Scientist: A lone tryptophan sits on the helical face of our target, an EscE/YscE/SsaE family type III secretion needle protein co-chaperone from Pseudoalteromonas.

The target is MTVIDKITNQEQNTLLQNHLEQLKSGFNNDLNNGLAPQQYKETQAWIKAIDAAIKIIKSPKLQVLNP

The starting binder, a nanobody, is QVQLVESGGGLVQAGGSLRLSCAASGFTISRSITWWYRQAPGKEREWVAAIISPGNAIWYADSVKGRFTISRDNAKNTVYLQMNSLKPEDTAVYYCNVLDVGTGGGNDNYWGQGTQVTVSA

A model of the two together, with the target as the first chain:
């Protein structure tokens, strides 16, 4: 594994993180525009899942994973 | 019992196509964030494609954009990766990773065992 390969992989992980953050921003906008109670609860669950996904992408353990 | 099983790998000539499957059991992919990752010998694991269910948010790594297509079949509880115009650089073990979305705030992260893709020059 070269330093260049690590930098390229980190850049791709950052792009995925940015995509997830954009999706989260859309869900936050939905909350701000008013939702029915079940839709509100569902949207909050997705925001929480997106935050968890970002932590997984940023985790050093992802780089060495064997489940 | 929870499992993710990847299949569809194999040996293919450059320019060829393969379709990978990631079949889930013990939980449903209808409420999930799913990634395909790959790892070539001596390299770090890199993400390739991601799909969010429900909805249709889909993203690709730059190296595969335009050649790979991720999709989902909720009835079969399976996520697919259609790989076209394969290159020797695509040679790797391909893994699916699924984050199961919980309504109570818990999230479960599952990985498959991987399926080998080998692209000959």
């Amino acid at each position: 594994m070269t330093v260049i390969d690590k930098i390229t992989n980190q850049e791709q992980n950052t792009l995925l993180q940015n995509h997830l953050e954009q999706l989260k921003s859309g869900f936050n906008n939905d909350l701000n525009n008013g939702l029915a109670p079940q839709q509100y609860k569902e949207t909050q669950a997705w925001i929480k899942a997106i935050d968890a996904a970002i932590k997984i992408i940023k985790s050093p353990k992802l780089q060495v994973l064997n489940p | 019992q929870v499992q993710l099983v990847e299949s569809g790998g194999g040996l293919v000539q450059a320019g060829g196509s393969l379709r990978l499957s990631c079949a889930a059991s013990g939980f449903t992919i209808s409420r999930s964030i799913t990634w395909w990752y790959r790892q070539a010998p001596g390299k770090e694991r890199e993400w390739v494609a991601a799909i969010i269910s429900p909805g249709n948010a889909i993203w690709y790594a730059d190296s595969v954009k335009g050649r790979f297509t991720i999709s989902r079949d909720n009835a079969k509880n399976t996520v697919y990766l259609q790989m076209n115009s394969l290159k020797p650089e695509d040679t790797a073990v391909y893994y699916c990773n699924v984050l199961d979305v919980g309504t109570g705030g818990g999230n479960d992260n599952y990985w498959g065992q991987g399926t080998q893709v080998t692209v000959s020059a």

Colleague: That tryptophan is target Trp46, numbering each chain sequentially. Every structure and binding effect here is computed rather than measured. Each candidate mutates the baseline, our best binder so far.

Scientist: Binder Arg31 in CDR1 forms a salt bridge with target Glu42. If Arg31 to Gly were built, would it beat the baseline?

Colleague: Probably not; it is predicted to fall short. No reliable pose emerges. Glycine cannot pair with the glutamate and may also loosen the loop.

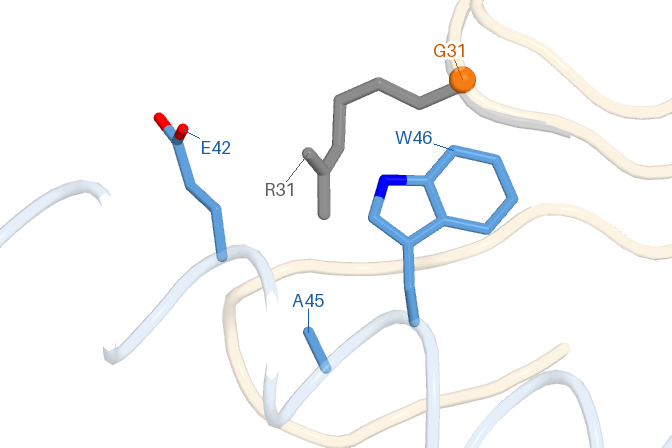
Arg31 to Gly near target Glu42, Ala45 and Trp46, with the old side chain gray, the new residue orange and the target blue. Here and below, any dashes link polar atoms that lie close in one sampled model; the description keeps to bonds found in a majority of the models.

Scientist: Trp59 in CDR2 rests against target His19 and Leu20. Would Trp59 to Ser be a gain or a loss?

Colleague: A predicted loss, with the binder's placement uncertain. Serine is presumably too small and polar to cover that patch as the broad ring does.

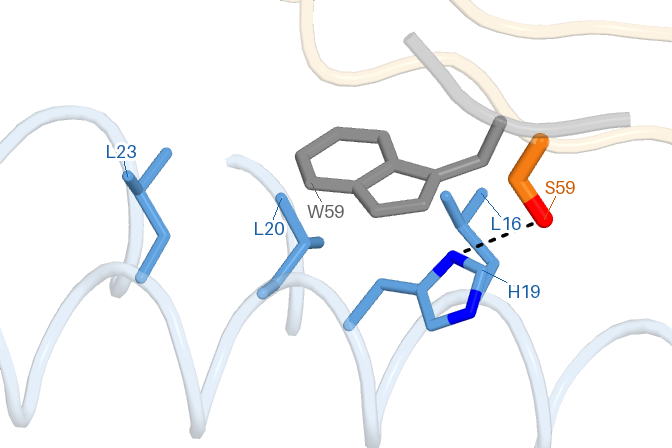
Trp59 to Ser beside target Leu16, His19, Leu20 and Leu23.

Scientist: Asp100 in CDR3 has no lasting contact with the target. Does Asp100 to Val make a better binder?

Colleague: Yes, by the predictions, and it joins the baseline. Valine makes no lasting contact either, though binder Arg45 gains a hydrogen bond to the backbone of target Ile56. The effect looks indirect, perhaps through the loop's shape.

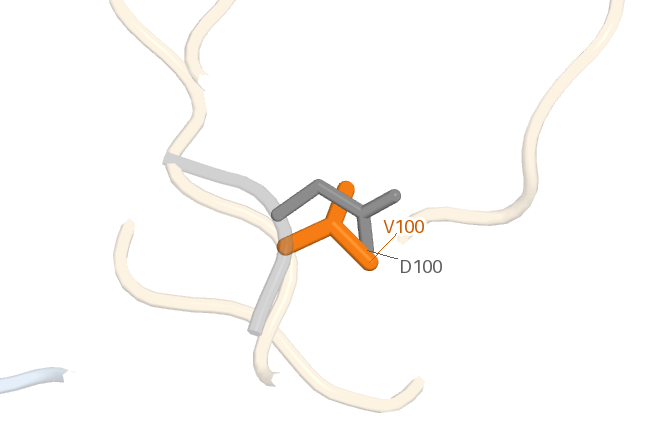
Asp100 to Val, with no target residue close enough to be drawn.

Scientist: Ser32 in CDR1 grazes target Trp46, and Asn107 in CDR3 lies against target Ala49. What do Ser32 to Leu and Asn107 to Tyr together do to the complex?

Colleague: They are predicted to weaken it greatly, leaving no dependable pose. The larger side chains may crowd the helix, but neither can be singled out.

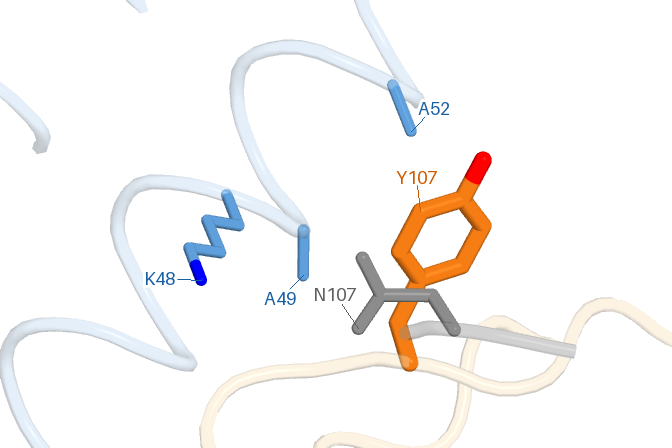
Asn107 to Tyr near target Lys48, Ala49 and Ala52.

Scientist: Pro54 in CDR2 sits on target Trp46. Does Pro54 to Arg strengthen the binder's hold?

Colleague: Yes, modelled binding improves, so it carries forward. Arginine keeps that contact, extends to target Phe27 and Thr43, and hydrogen bonds to the threonine. Its long stem and polar tip seem suited to this mixed aromatic and polar surface. Elsewhere, binder Glu44 picks up a hydrogen bond to target Asn9, and binder Trp59 reaches target Leu16.

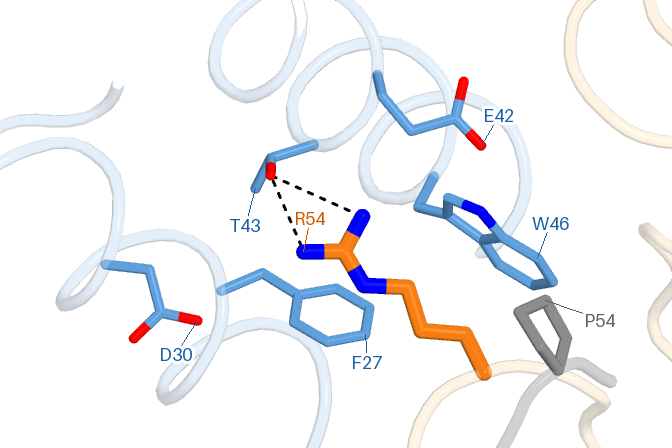
Pro54 to Arg among target Phe27, Asp30, Glu42, Thr43 and Trp46, with the old binder laid onto the new pose.

Scientist: Suppose we pair Arg54 to Pro, at that same spot, with Gly102 to Thr in CDR3, where the glycine brushes target Ala45. Would that beat the baseline?

Colleague: Probably not; the prediction is poorer. Proline keeps only target Trp46. The threonine still just brushes target Ala45, while binder Thr103 meets target Lys41. Undoing the arginine's gain is the likely cost, though the threonine's share is unknown.

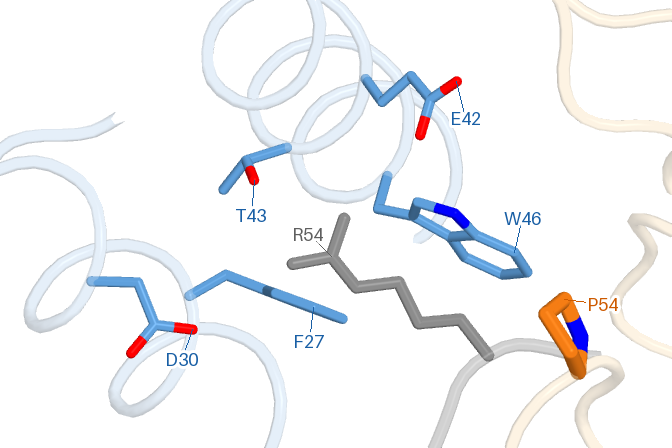
Arg54 to Pro near target Phe27, Asp30, Glu42, Thr43 and Trp46.

Scientist: Given that Arg54 touches the rings of target Phe27 and Trp46 as well as Thr43, would Arg54 to Trp be a gain or a loss?

Colleague: A computed loss. Tryptophan covers target Leu23, Phe27 and Trp46, but the hydrogen bond to target Thr43 disappears, as does binder Glu44's bond to target Asn9. Extra hydrophobic packing apparently cannot replace the polar tip.

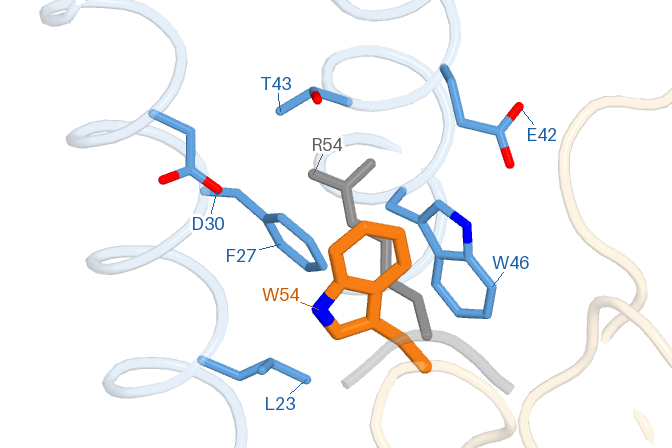
Arg54 to Trp among target Leu23, Phe27, Asp30, Glu42, Thr43 and Trp46.

Scientist: Ala57 in CDR2 makes no consistent contact, while Val101 in CDR3 lies on target Ala45, Trp46 and Ala49. Is the binder better with Ala57 to Pro and Val101 to Leu?

Colleague: Yes, it is predicted to be, and both enter the baseline. Proline skims target Leu23, and leucine keeps valine's partners. Binder Arg54 stops packing against target Thr43 but retains the hydrogen bond. Proline may stiffen its loop and leucine may fit more snugly, but the credit cannot be divided.

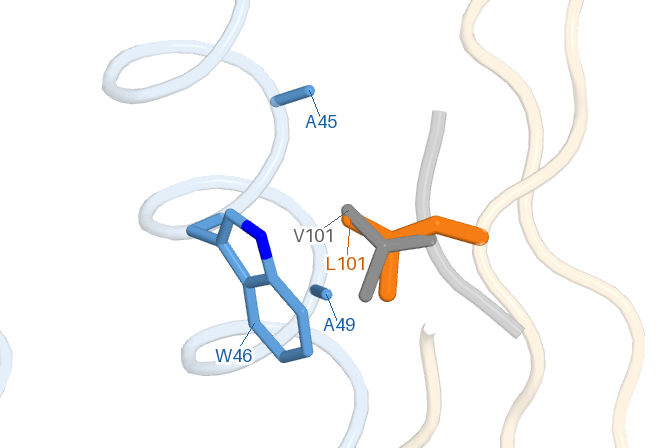
Val101 to Leu against target Ala45, Trp46 and Ala49.

Scientist: Gly55 in CDR2 has no regular partner, and Leu99 in CDR3 covers target Ala49, Ala52 and Ala53. What do Gly55 to Arg and Leu99 to Phe do to the complex?

Colleague: They weaken it in the prediction. The arginine meets target Phe27 and forms a salt bridge with target Asp30, but phenylalanine leaves the alanines for target Ile56. Binder Ile33 loses target Ile50, and binder Asn107 loses target Ala49. Binder Arg45 and Pro57 settle against target Leu65 and Leu23, respectively, yet the lost central packing may matter more.

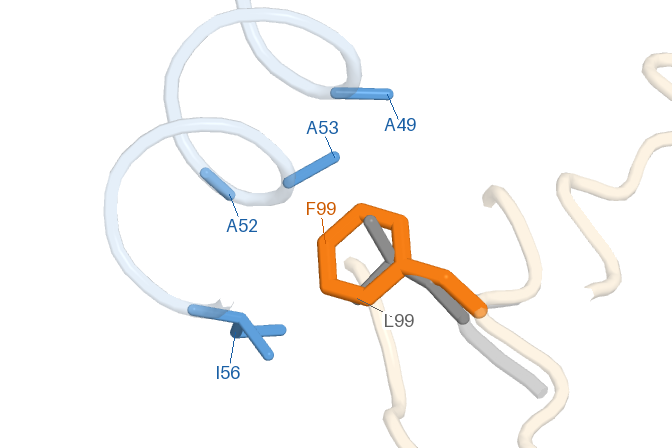
Leu99 to Phe beside target Ala49, Ala52, Ala53 and Ile56.

Scientist: Arg54 touches target Phe27, Thr43 and Trp46, and Leu101 spans target Ala45, Trp46 and Ala49. Do Arg54 to Lys and Leu101 to Thr strengthen the hold?

Colleague: No, expected binding gets weaker. Lysine keeps the aromatic contacts but misses the hydrogen bond to target Thr43, and the smaller, more polar threonine retains only target Trp46. Either loss could be responsible.

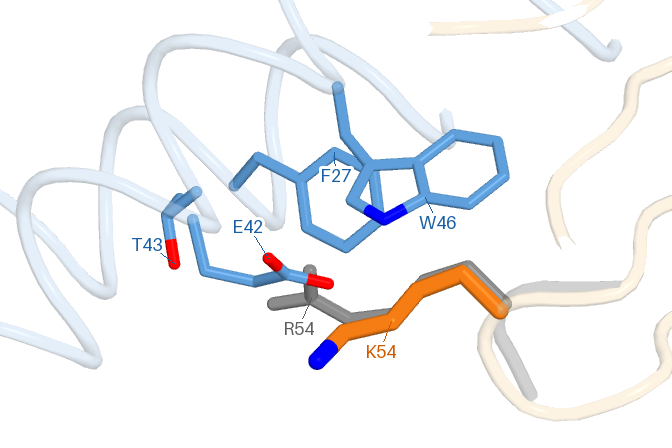
Arg54 to Lys near target Phe27, Glu42, Thr43 and Trp46.

Scientist: Take Leu99 to Phe alone, replacing the leucine over target Ala49, Ala52 and Ala53. Would that beat the baseline?

Colleague: Probably not; it is predicted to fall far short, with no trustworthy pose. Alanines let a partner approach the helix closely, and the rigid ring probably fits that space badly. This also makes it the main suspect in the earlier pair.

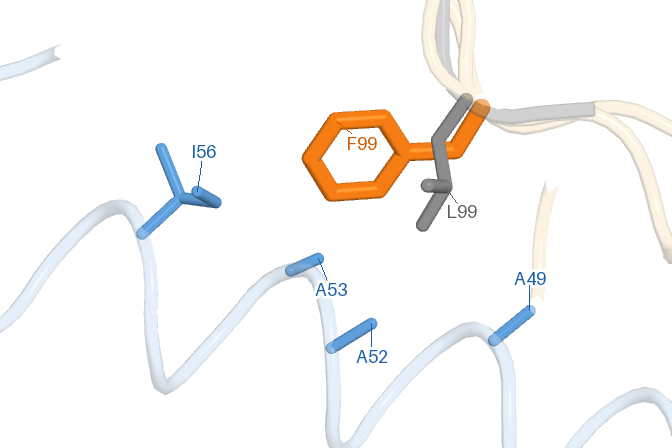
Leu99 to Phe alone, near target Ala49, Ala52, Ala53 and Ile56.

Scientist: Trp35 in CDR1 now presses on target Ala53 and Ile56. Would Trp35 to Leu be a gain or a loss?

Colleague: A predicted gain, giving a new baseline. Leucine contacts target Ile57, and binder Ile33 reaches target Ala53. Binder Ile52 gives up target Leu23, and binder Asn109 eases off target Ile56. A smaller hydrophobic side chain may let the helix settle more comfortably.

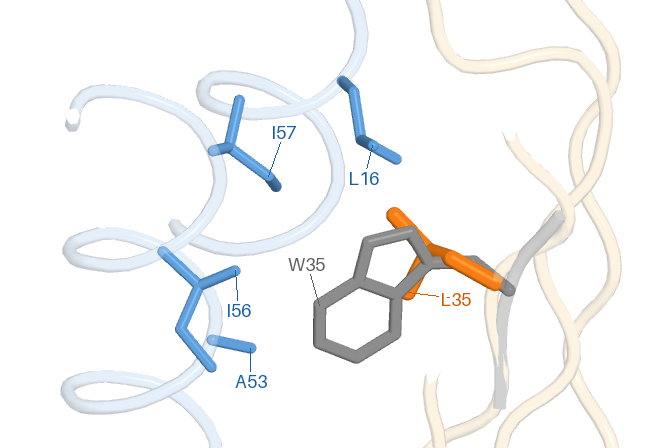
Trp35 to Leu among target Leu16, Ala53, Ile56 and Ile57.

Scientist: With Leu35 against target Ile57, does Leu35 to Arg make a better binder?

Colleague: No, a much poorer one by the predictions. The binder adopts a different pose, with arginine against target Leu16. Burying a charge in this nonpolar patch is probably too costly.

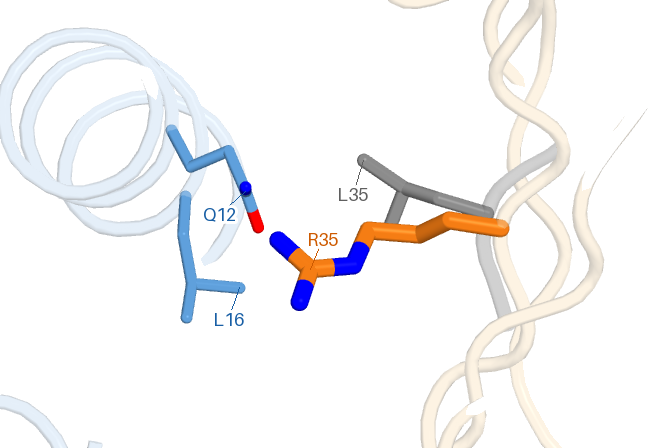
Leu35 to Arg near target Gln12 and Leu16, with the old binder laid onto the new pose.

Scientist: Asn109 in CDR3 only grazes target Ile56. What does Asn109 to Lys do to the complex?

Colleague: It weakens the modelled binding. Lysine grazes the same residue, while binder Arg45 gains target Gln63 and binder Leu35 loses target Ile57. That lost packing may matter, but the local contacts offer no clear explanation.

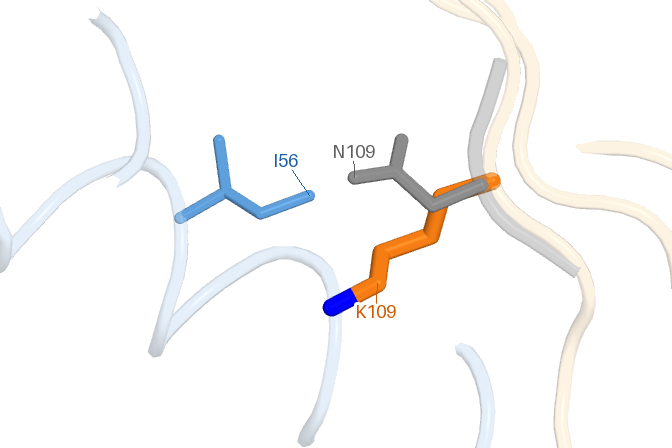
Asn109 to Lys beside target Ile56.

Scientist: Ala50 in CDR2 lightly touches target Leu16. Does Ala50 to Asn strengthen the hold?

Colleague: No, predicted binding gets much weaker. Asparagine brushes target Leu16 and Leu20, and binder Ile52 regains target Leu23. However, binder Ile33 loses target Ala53, binder Leu35 loses target Ile57, and binder Arg45's backbone bond to target Asn9 breaks. A larger, polar group facing leucines may wedge the surfaces apart.

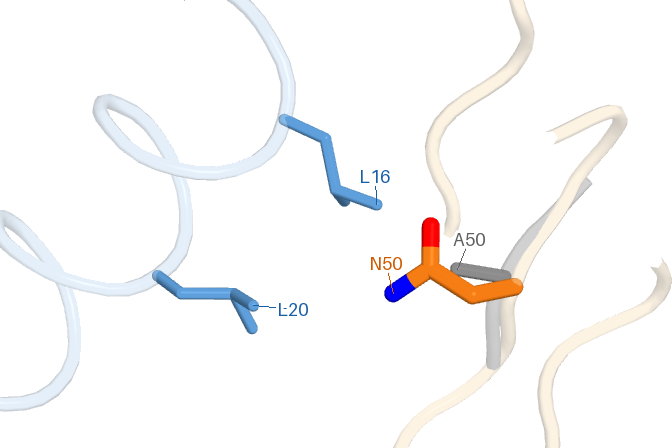
Ala50 to Asn facing target Leu16 and Leu20.

Scientist: Ile33 in CDR1 nestles against target Trp46, Ala49, Ile50 and Ala53, and Ser53 in CDR2 skims target Trp46. Would Ile33 to Leu with Ser53 to Tyr beat the baseline?

Colleague: Probably not; the prediction is far worse, and no convincing pose forms. Leucine's different branching could spoil the fit, or tyrosine could crowd the tryptophan. The pair cannot tell us which.

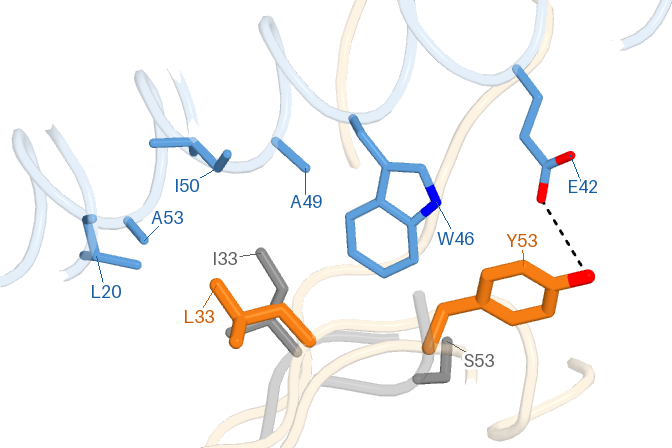
Ile33 to Leu and Ser53 to Tyr near target Leu20, Glu42, Trp46, Ala49, Ile50 and Ala53.

Scientist: Which design comes out best overall?

Colleague: The one carrying Trp35 to Leu, Pro54 to Arg, Ala57 to Pro, Asp100 to Val and Val101 to Leu. It is predicted to bind far better than the start, with a confidently modelled interface.

Its sequence is QVQLVESGGGLVQAGGSLRLSCAASGFTISRSITLWYRQAPGKEREWVAAIISRGNPIWYADSVKGRFTISRDNAKNTVYLQMNSLKPEDTAVYYCNVLVLGTGGGNDNYWGQGTQVTVSA

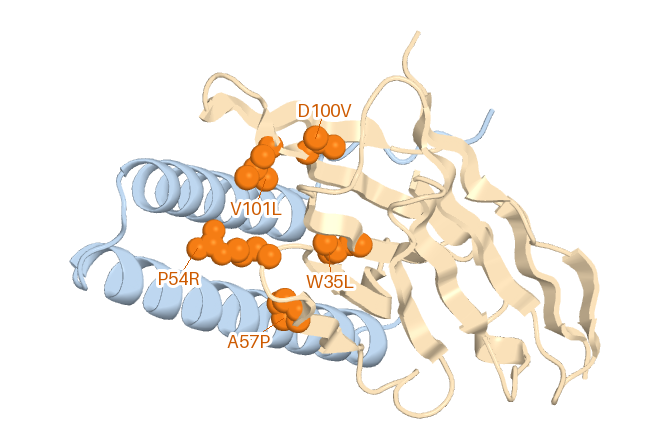
The final complex, with the target pale blue, the binder pale orange and side chains that differ from the start as orange spheres.

Scientist: So what does this target want from a binder?

Colleague: The predictions favor medium-sized aliphatic side chains along the helix running from target Trp46 to Ile57, supplied by binder Ile33, Leu35, Leu99 and Leu101. They favor a broad aromatic, binder Trp59, over target Leu16, His19 and Leu20, with small Ala50 nearby on the binder. Near the target's tryptophan, binder Arg31 pairs with target Glu42, and binder Arg54 combines aromatic contacts with a hydrogen bond to target Thr43. Away from the target, valine is preferred to aspartate at binder position 100.

The framework also contributes in the model, though no candidate tests those positions. Binder Lys43 forms a salt bridge with target Asp5, binder Glu44 and Arg45 hydrogen bond to target Asn9, and binder Trp47 and Asp62 hold target Gln12.

On the binder, the predictions argue against bulky rings at 35 or 99, arginine at 35, asparagine at 50, lysine at 109, and giving up Arg31, Arg54 or Trp59. They favor a close hydrophobic fit at the center, with charged side chains placed where they find polar partners.